This lesson follows a nanobody, a single-domain antibody of 125 residues, through successive rounds of computed redesign. The target is a LuxR C-terminal-related transcriptional regulator from Neptuniibacter sp.; domains of this family typically bind DNA through a helix-turn-helix.

Target sequence: MPSKKVDQLTERQKTVLEGIVQGKSFYVIGCDLGISEAGVRDHMDRIYKRIGVNNRTAAAVAYLKHLNPGMKTRAIGM

Starting binder sequence: QVQLVESGGGSVQAGGSLRLSCAASGTTLSRKIVGWFRQAPGKEREGVAALIERLGVTYYADSVKGRFTVSLDNAKNTVYLQMNSLKPEDTALYYCAARKPTALRFLDLEPYAYWGQGTQVTVSA

Here is the predicted structure of the unmutated complex.
Amino acid sequence: MPSKKVDQLTERQKTVLEGIVQGKSFYVIGCDLGISEAGVRDHMDRIYKRIGVNNRTAAAVAYLKHLNPGMKTRAIGM
Amino acid sequence: QVQLVESGGGSVQAGGSLRLSCAASGTTLSRKIVGWFRQAPGKEREGVAALIERLGVTYYADSVKGRFTVSLDNAKNTVYLQMNSLKPEDTALYYCAARKPTALRFLDLEPYAYWGQGTQVTVSA
Repeated sequence: MPSKKVDQLTERQKTVLEGIVQGKSFYVIGCDLGISEAGVRDHMDRIYKRIGVNNRTAAAVAYLKHLNPGMKTRAIGM
Repeated sequence: QVQLVESGGGSVQAGGSLRLSCAASGTTLSRKIVGWFRQAPGKEREGVAALIERLGVTYYADSVKGRFTVSLDNAKNTVYLQMNSLKPEDTALYYCAARKPTALRFLDLEPYAYWGQGTQVTVSA
């Protein structure tokens, strides 16, 4: 239930996920936040562990599903 | 300069099907959220369907789930709304719209910056 755990993310972590939804690279997200690309990867690793996903697309989808209940994914049948 | 042009509207009997098209120029729809909205006479404009092609995500209003399908042809930069099992209640002016891909609710009108002029769909009993 990754979307249920989205409420447990920090505001910084949600901001990182918003960047992923927008299609930004980790480099660009880092520039926006004033941190390194490695810092963004560290945030993403914590997000992955917290919500139980293993890639940025799954994290973005879980975030969107939390905010838009009833959302469907075509590519992987989630 | 972004332009969205709808087509494919018309009249059909209840139970019939139509496919609406929305061709875009000045933007790449696969990198946006694309929505279909409709406005029936005397009613507020309402969201019908949304698509985020890059993430493989679709969202449908409850009133159209299972009957309508949104899709995108990247080569033509054109989004479609396939409407099956049409009902008189589906009669409306249908608009396509596009917005930046944010986490805001997909069927809220306010985030959509680019709008077509609409195509009329009329479903007779």

Residues were numbered sequentially along each chain, not by an antibody scheme. Both the structures and the outcomes below are a model's computed view of the interface, not laboratory measurements.

The starting binder sat on the target through its second and third binding loops, CDR2 and CDR3. The target offered a mostly nonpolar helical surface (Val21, Ala60, Val61, Leu64, Leu67) bordered by a loop running from Asn68 to Arg74. From CDR2, the binder's Glu53 formed a salt bridge with target Arg74, Arg54 hydrogen-bonded to the backbone of target Ile20 and Val21, and Val57 and Tyr59 lay against target Met71. From CDR3, Pro101 rested on target Gln22, Ala103 on Tyr63, and Phe106 on Leu64, Asn68 and Met71.

Each round edited the parent sequence, the best design so far. It is worth pausing after each edit to guess the result.

## Round 1: Y59L + L104Y

Tyr59, in CDR2, packed against target Asn68, Gly70 and Met71 and hydrogen-bonded to the backbone of Pro69. Leu104, in CDR3, made only marginal contact with Asn68. One edit removed an aromatic ring and a hydroxyl; the other introduced both.

The predicted effect was positive, and both edits entered the parent sequence. Leu59 kept Gly70 and Met71 but gave up Asn68 and the hydrogen bond, while Tyr104 reached target Leu67. A likely reason is that new nonpolar contact with Leu67, though the round could not divide the credit.

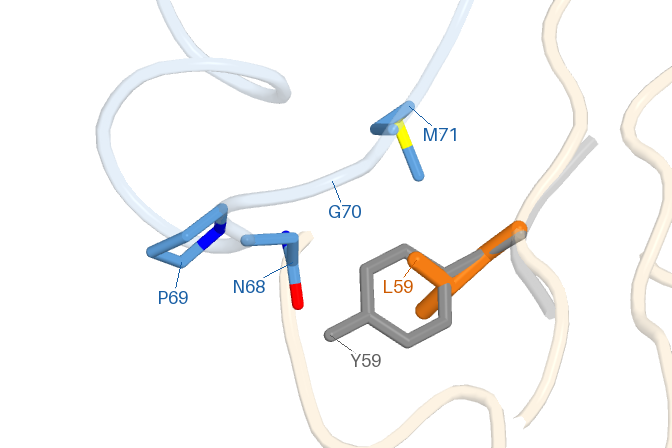
Close-up of Y59L, with the old side chain in gray, the new one in orange and target residues Asn68, Pro69, Gly70 and Met71 in blue. Only one of the repeated predictions is pictured each time, with dashes for its possible hydrogen bonds; only those that persist from model to model count as bonds in the text.

## Round 2: R54S + L59Y + Y104N

Arg54 held the backbone of target Ile20 and Val21 with its side chain, Leu59 covered Gly70 and Met71, and Tyr104 lay on Leu67. These edits shortened the first, restored tyrosine at the second and put a small polar residue at the third.

The variant was expected to be a much weaker binder, so the parent sequence stayed. Ser54 made no lasting contact with the target. Tyr59 recovered its old contacts, and Asn104 exchanged Leu67 for a backbone hydrogen bond to Asn68. Serine is probably too short to replace arginine's reach, but three edits shared this loss.

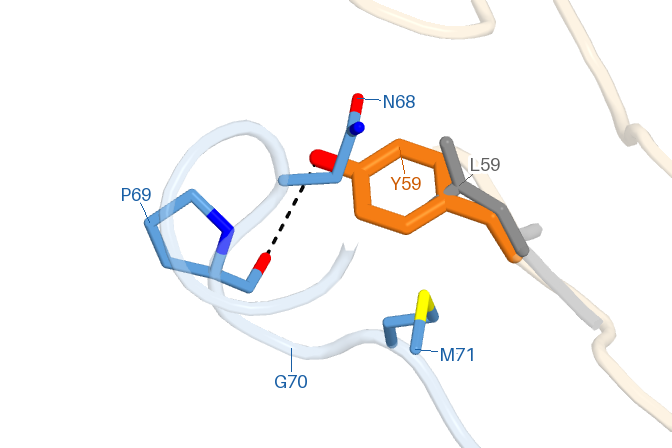
Close-up of L59Y, with target residues Asn68, Pro69, Gly70 and Met71.

## Round 3: S30N

Ser30, in CDR1, had no steady contact with the target. The edit exchanged one small polar residue for a slightly larger one, away from the main interface.

The predicted effect was negative, and the parent sequence was kept. Asn30 made no steady contact either, though the binder's Tyr104 lost its packing on target Leu67. How a change at position 30 would cause that is not evident from the contacts.

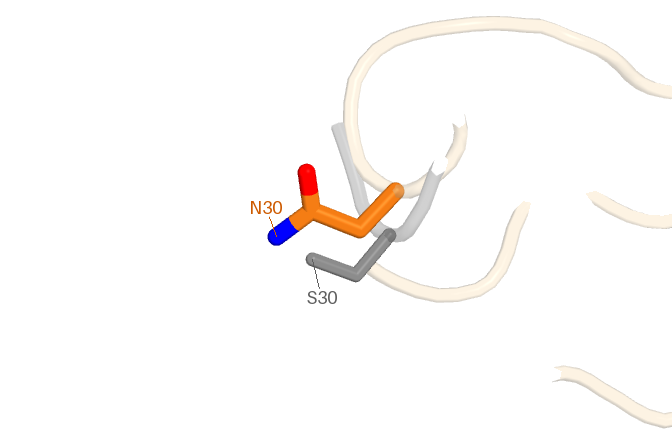
Close-up of S30N, where no target residue is near enough to be drawn.

## Round 4: R54Y + L55Y + R105Y

Arg54 again supplied its hydrogen bonds to the backbone of Ile20 and Val21. Its CDR2 neighbor Leu55 packed on target Ala60, and Arg105, in CDR3, touched nothing steadily. All three became tyrosine.

This version was predicted to bind less well, and the parent sequence went forward unchanged. Tyr55 spread over Val21, Thr57, Ala60, Val61 and Leu64 and hydrogen-bonded to the backbone of Ile20; Tyr105 gained Asn68. Tyr54, however, held nothing steadily, and Tyr104 left Leu67. The extra aromatic surface apparently did not make up for what was lost, although the edits cannot be judged separately.

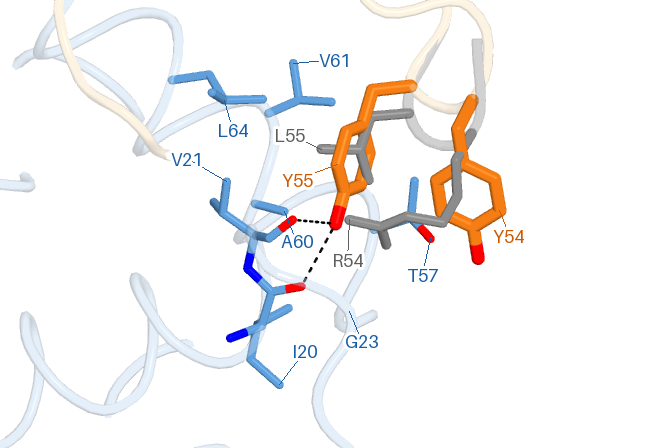
Close-up of L55Y and R54Y, with target residues Ile20, Val21, Gly23, Thr57, Ala60, Val61 and Leu64.

## Round 5: L51E + T58I

Leu51, at the start of CDR2, only grazed target Arg74. Thr58 shared a backbone-to-backbone hydrogen bond with Lys72 and packed on Arg74. The edits placed a negative charge at the first position and a purely nonpolar side chain at the second.

The predicted effect was strongly negative, leaving the parent sequence in place. The model could not settle on a reliable placement for this variant, so there were no new contacts to interpret and no basis for blaming either edit.

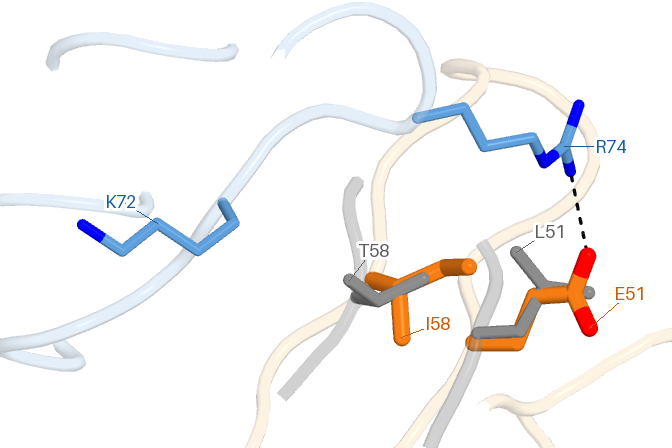
Close-up of T58I and L51E, with target residues Lys72 and Arg74.

## Round 6: P101N

Pro101, in CDR3, rested against target Gln22. Asparagine is of similar size but polar, and its backbone is freer to move.

Binding was expected to be far weaker, and the proline stayed. Asn101 still touched Gln22, yet the binder shifted on the target: Leu59 lost Gly70, Ala103 its backbone hydrogen bond to Asn68, and Phe106 its packing on Met71. Since the direct contact survived, the loss may reflect proline's stiffening of the loop.

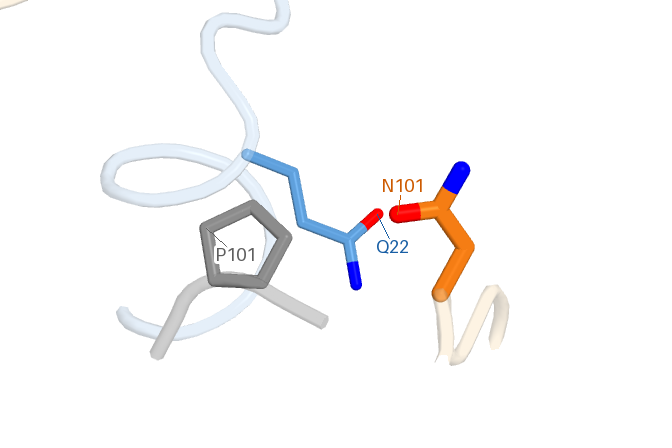
Close-up of P101N, with the old binder laid onto the new pose and target residue Gln22 drawn.

## Round 7: F106I

Phe106, in CDR3, packed on target Leu64, Asn68 and Met71. The edit replaced its aromatic ring with a smaller, still nonpolar side chain.

The variant was predicted to be a stronger binder, and Ile106 joined the parent sequence. It kept Asn68 and Met71 but let go of Leu64, which the binder's Ile52 now covered. Val57 also gained Lys72, and Thr102 gained Gln22. The smaller side chain plausibly made room for its neighbors while remaining nonpolar.

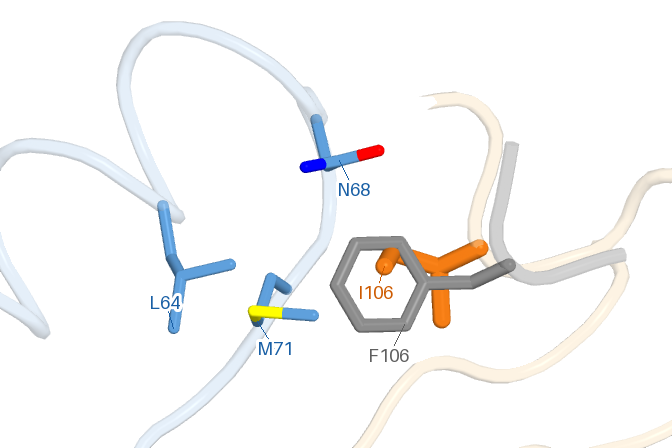
Close-up of F106I, with target residues Leu64, Asn68 and Met71.

## Round 8: P101E

Pro101 still lay against target Gln22. This edit put a longer, negatively charged side chain there.

A large negative effect was predicted, and the edit was dropped. No dependable placement emerged, so the contacts cannot explain the result. Losing the stiff proline remains a possible cause, now with an added charge.

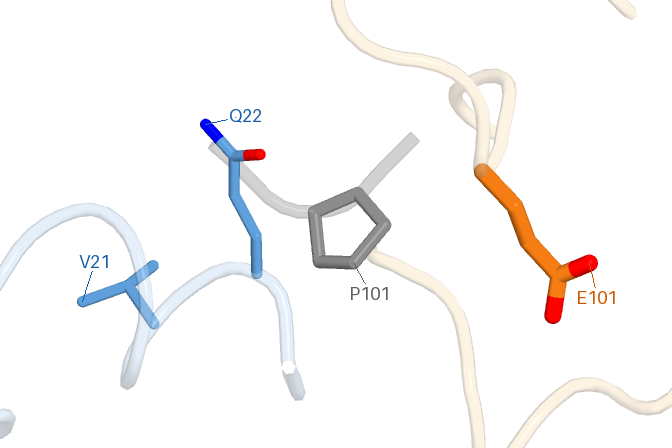
Close-up of P101E, with the variant laid onto the earlier design's pose and target residues Val21 and Gln22 drawn.

## Round 9: L55V + G56Q + A103K

Leu55 packed on target Ala60, and Gly56 paired backbone to backbone with Arg74. In CDR3, Ala103 nestled against Val21 and Tyr63 while its backbone hydrogen-bonded to Glu18 and Asn68. The edits trimmed the first side chain and lengthened the other two.

The combination was expected to be a much weaker binder; the parent sequence remained as it was. The pose shifted. Val55 gained Ile20 and a backbone hydrogen bond to Thr57, and Gln56 moved to Ile76, but Lys103 scarcely met Gln22. The Glu53 salt bridge and both Arg54 hydrogen bonds disappeared. A long, charged lysine probably suits alanine's nonpolar niche poorly, though it was not tested alone.

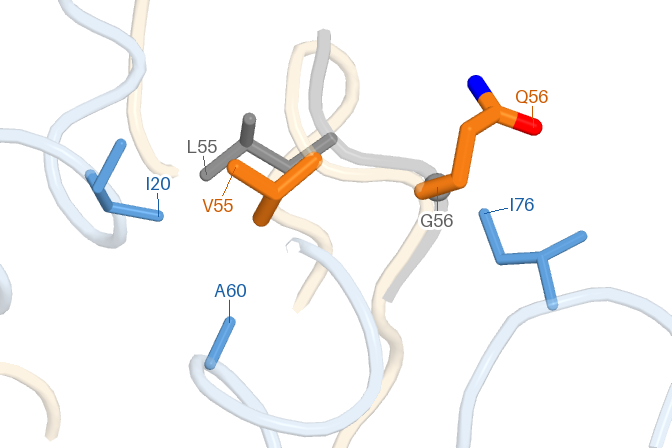
Close-up of L55V and G56Q, with the old binder laid onto the new pose and target residues Ile20, Ala60 and Ile76 drawn.

## Round 10: R54W + T102S

Arg54 hydrogen-bonded to the backbone of target Ile20 and Val21, and Thr102, in CDR3, packed on Gln22. The edits exchanged a charged chain for a large aromatic one and removed a methyl group.

The predicted effect was negative, so neither edit was carried on. Trp54 packed on Val21, Gln22 and Gly23 but kept only the hydrogen bond to Val21, while Ser102 hydrogen-bonded to Glu18. The pose shifted, and Glu53 lost its salt bridge with Arg74. Losing that charge pairing is a plausible cost, whichever edit brought it about.

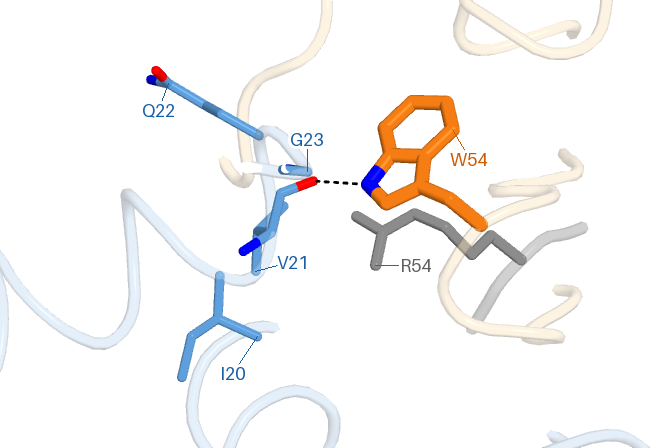
Close-up of R54W, with target residues Ile20, Val21, Gln22 and Gly23.

## Round 11: L59Y

Leu59 packed on target Gly70 and Met71. This edit brought back the starting tyrosine by itself, with the rest of the parent sequence untouched.

It was predicted to be a far weaker binder, and leucine was retained. Tyr59 regained Asn68 and the hydrogen bond to the backbone of Pro69, and Pro101 gained Val21; Ala103 lost its backbone hydrogen bond to Asn68. On contacts alone this looks like a gain, so they do not account for the drop. Perhaps a compact, nonpolar side chain simply fits better here.

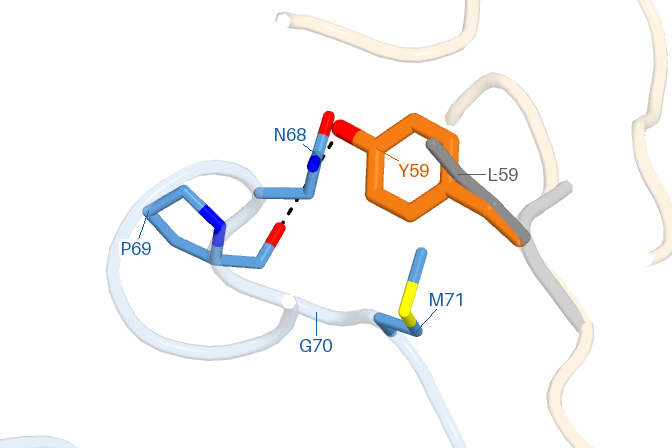
Close-up of L59Y, with target residues Asn68, Pro69, Gly70 and Met71.

## Round 12: V57M + T58D

Val57 packed on target Val61, Met71 and Lys72, and Thr58 paired with the backbone of Lys72. The edits lengthened one nonpolar side chain and added a negative charge beside it.

The pair was expected to bind more weakly, and the parent sequence held. Met57 added Leu64 and Lys65, and Asp58 packed on Arg74 without forming a salt bridge. Leu55 lost Ala60. The wider contact does not explain the decline, and the two edits were not separated.

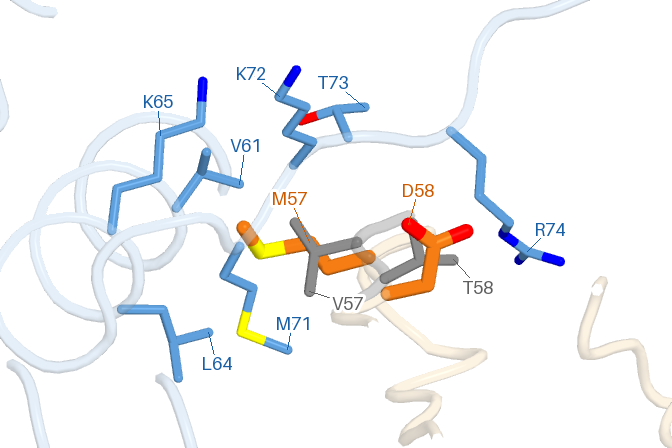
Close-up of V57M and T58D, with target residues Val61, Leu64, Lys65, Met71, Lys72, Thr73 and Arg74.

## Round 13: T58Q + L59F + Y104F

Thr58 paired with the backbone of target Lys72, Leu59 covered Gly70 and Met71, and Tyr104 packed on Leu67. The edits lengthened a polar side chain, enlarged a nonpolar one and removed a hydroxyl.

A negative effect was predicted, and all three were set aside. Gln58 hydrogen-bonded to Arg74 and packed on Ile76; Phe59 turned to Leu64, Met71 and Thr73; Phe104 barely met Asn68. Glu53 lost its salt bridge and Val57 its hold on Met71. Those losses may outweigh the gains, but no single edit can be blamed.

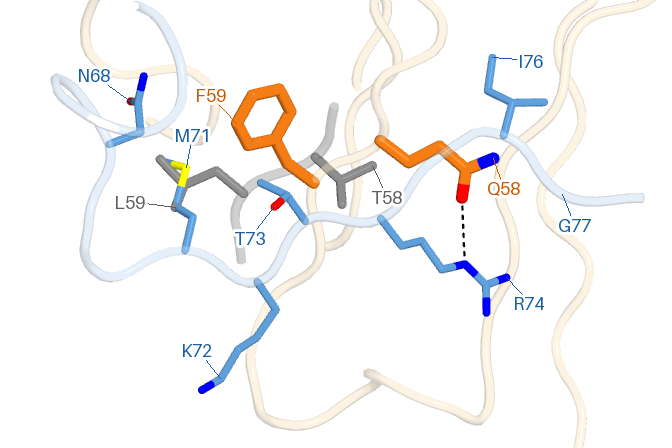
Close-up of L59F and T58Q, with target residues Asn68, Met71, Lys72, Thr73, Arg74, Ile76 and Gly77.

## Round 14: G56Q + T102Y

Gly56 paired backbone to backbone with target Arg74, and Thr102 packed on Gln22. Both edits introduced much larger side chains.

The variant was predicted to be a weaker binder, and the parent sequence was left alone. Gln56 kept the pairing with Arg74, and Tyr102 still touched Gln22. The contacts are essentially those of the parent, so they give no reason for the decline; the added bulk at least brought no visible benefit.

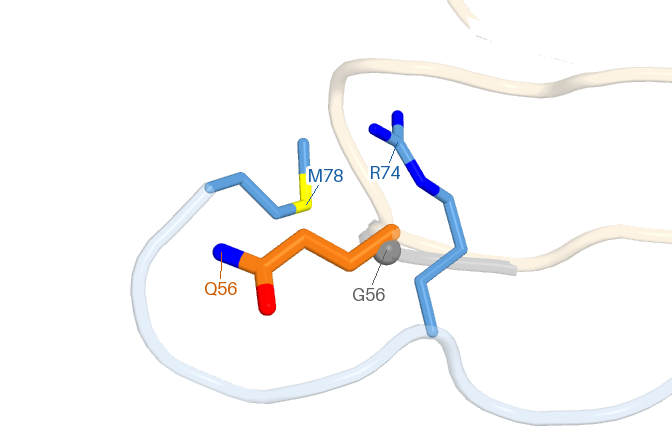
Close-up of G56Q, with target residues Arg74 and Met78.

## Round 15: L55I + L59Q

Leu55 packed on target Ala60, and Leu59 on Gly70 and Met71. One edit only rearranged a nonpolar side chain; the other made its position polar.

Weaker binding was expected, and both leucines stayed. Ile55 moved from Ala60 to Val21 and Leu64. Gln59 hydrogen-bonded to the backbone of Pro69 but kept only Met71 of its earlier packing, and Val57 lost Lys72. A polar side chain is probably less suited to Met71, though Ile55 may have contributed too.

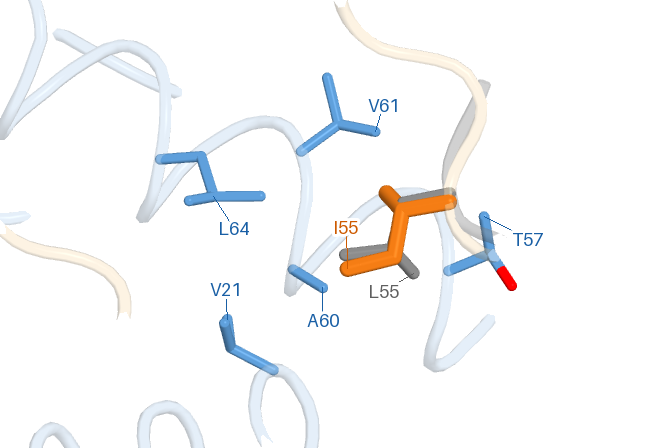
Close-up of L55I, with target residues Val21, Thr57, Ala60, Val61 and Leu64.

## Round 16: I52F + T58E + Y104H

Ile52, in CDR2, packed on target Leu64; Thr58 paired with the backbone of Lys72; Tyr104 lay on Leu67. The edits brought in a larger aromatic side chain, a negative charge and a smaller, more polar ring.

The predicted effect was positive, and all three edits entered the parent sequence. Phe52 covered Val21 as well as Leu64. Glu58 kept the backbone pairing and added a salt bridge with Arg74, while His104 held on to Leu67. Opposite charges at Glu58 and Arg74 offer a likely reason, but the edits were not tested apart.

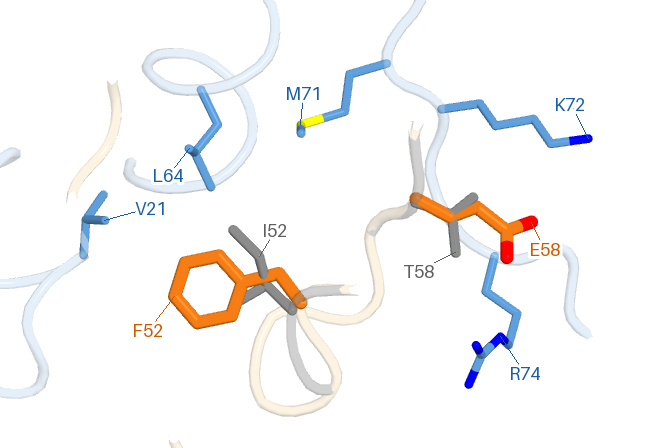
Close-up of T58E and I52F, with target residues Val21, Leu64, Met71, Lys72 and Arg74.

## Round 17: R54W + P101M + H104Y

Arg54 held the backbone of target Ile20 and Val21, Pro101 rested on Gln22, and His104 packed on Leu67. The edits brought in a bulky aromatic, a flexible nonpolar chain and the earlier tyrosine.

The combination was expected to be a far weaker binder, and the parent sequence stood. Trp54 packed on Val21, Gln22 and Gly23 but lost the hydrogen bond to Ile20. Met101 kept Gln22, and Tyr104 swung to target Asp32. The pose shifted, again without the Glu53 salt bridge. That lost charge pairing may have contributed, though the cause cannot be pinned to one edit.

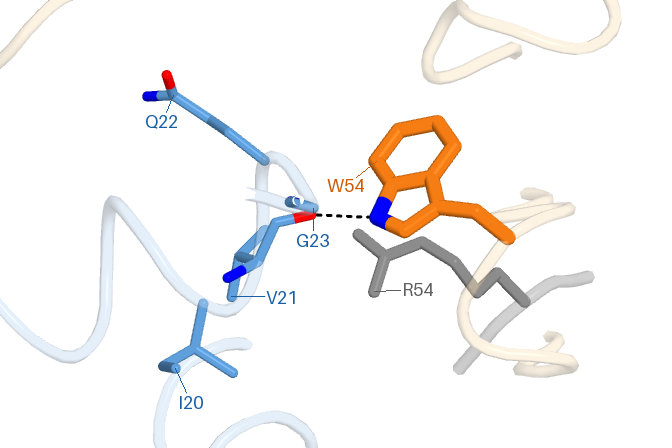
Close-up of R54W, with target residues Ile20, Val21, Gln22 and Gly23.

## Round 18: P101I + H104L

Pro101 packed on target Gln22 and His104 on Leu67. Both edits introduced branched, nonpolar side chains.

A strongly negative effect was predicted, and neither was adopted. Ile101 moved to Val21, and Leu104 barely reached Asn68. Leu55 lost Val21 and Leu64, and Val57 lost Val61. The shrinking nonpolar contact is a plausible reason, but the two edits share it.

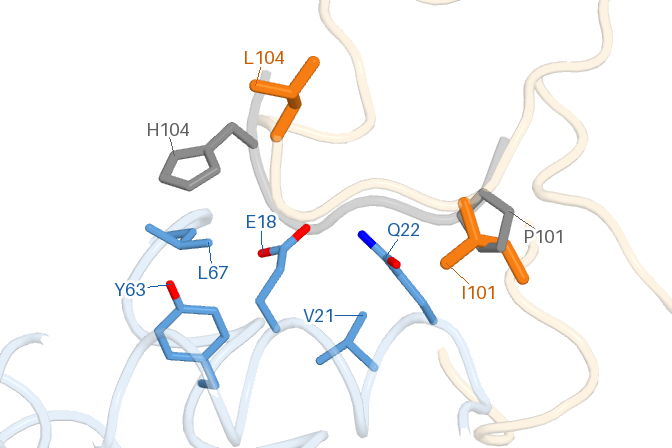
Close-up of H104L and P101I, with target residues Glu18, Val21, Gln22, Tyr63 and Leu67.

## Round 19: P101G

Pro101 packed on target Gln22. Glycine removed the side chain altogether and left the backbone at its most flexible.

Much weaker binding was predicted, so proline remained. Gly101 formed a backbone-to-backbone hydrogen bond with Gln22, but Phe52 lost Val21 and Val57 lost Lys72. The new bond apparently could not replace proline's bulk and stiffness.

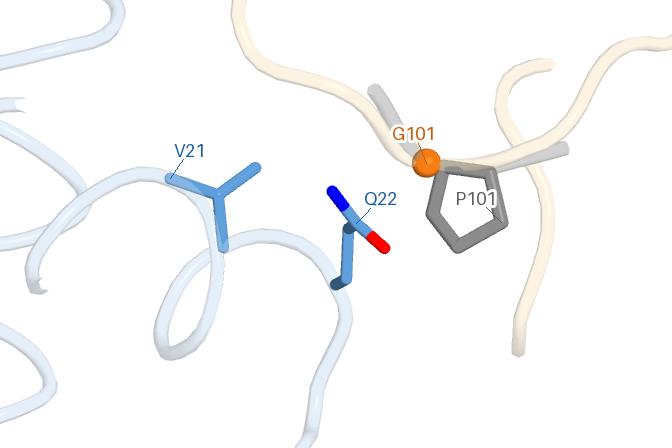
Close-up of P101G, with target residues Val21 and Gln22.

## The final design

The best design overall was the parent sequence that emerged from round 16. It carried I52F, T58E, Y59L, L104H and F106I relative to the start, and was predicted to be a far stronger binder than the starting design.

Final binder sequence: QVQLVESGGGSVQAGGSLRLSCAASGTTLSRKIVGWFRQAPGKEREGVAALFERLGVELYADSVKGRFTVSLDNAKNTVYLQMNSLKPEDTALYYCAARKPTAHRILDLEPYAYWGQGTQVTVSA

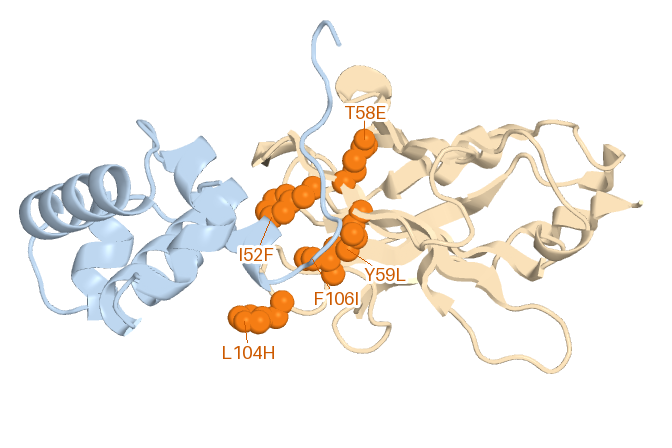
The whole final complex, with the target in pale blue, the binder in pale orange and the side chains that differ from the start as orange spheres.

## What this target wants from a binder

The predictions favor a nonpolar CDR2 and CDR3 surface over the target's helices, anchored by charge at Arg74. Position 101 gave the clearest lesson: proline outperformed asparagine, glutamate and glycine in single edits, and the groups containing methionine or isoleucine also fell far behind. Position 59 favored leucine; tyrosine failed alone, while phenylalanine and glutamine failed in company. At 106, isoleucine beat phenylalanine in a direct test.

Other lessons are less certain because edits came together. Glu53 was never edited, but every variant that lost its salt bridge with Arg74 was predicted to be weaker. Glu58 added a second salt bridge in a successful group, whereas aspartate, glutamine and isoleucine there appeared only in unsuccessful ones. Arg54 is worth keeping for its hydrogen bonds to the backbone of Ile20 and Val21, since serine, tyrosine and tryptophan all came with losses. Phe52 looks useful over Val21 and Leu64. At 104, tyrosine and then histidine reached Leu67 in the groups that succeeded. Leu55, Gly56, Val57 and Ala103 are best left alone until tested singly.

What the predictions warn against is swapping out Pro101, putting a long charged side chain at 103, and counting contacts as proof of improvement. Tyr59, Tyr55 and Met57 all touched more of the target, yet each belonged to a variant predicted to bind less well.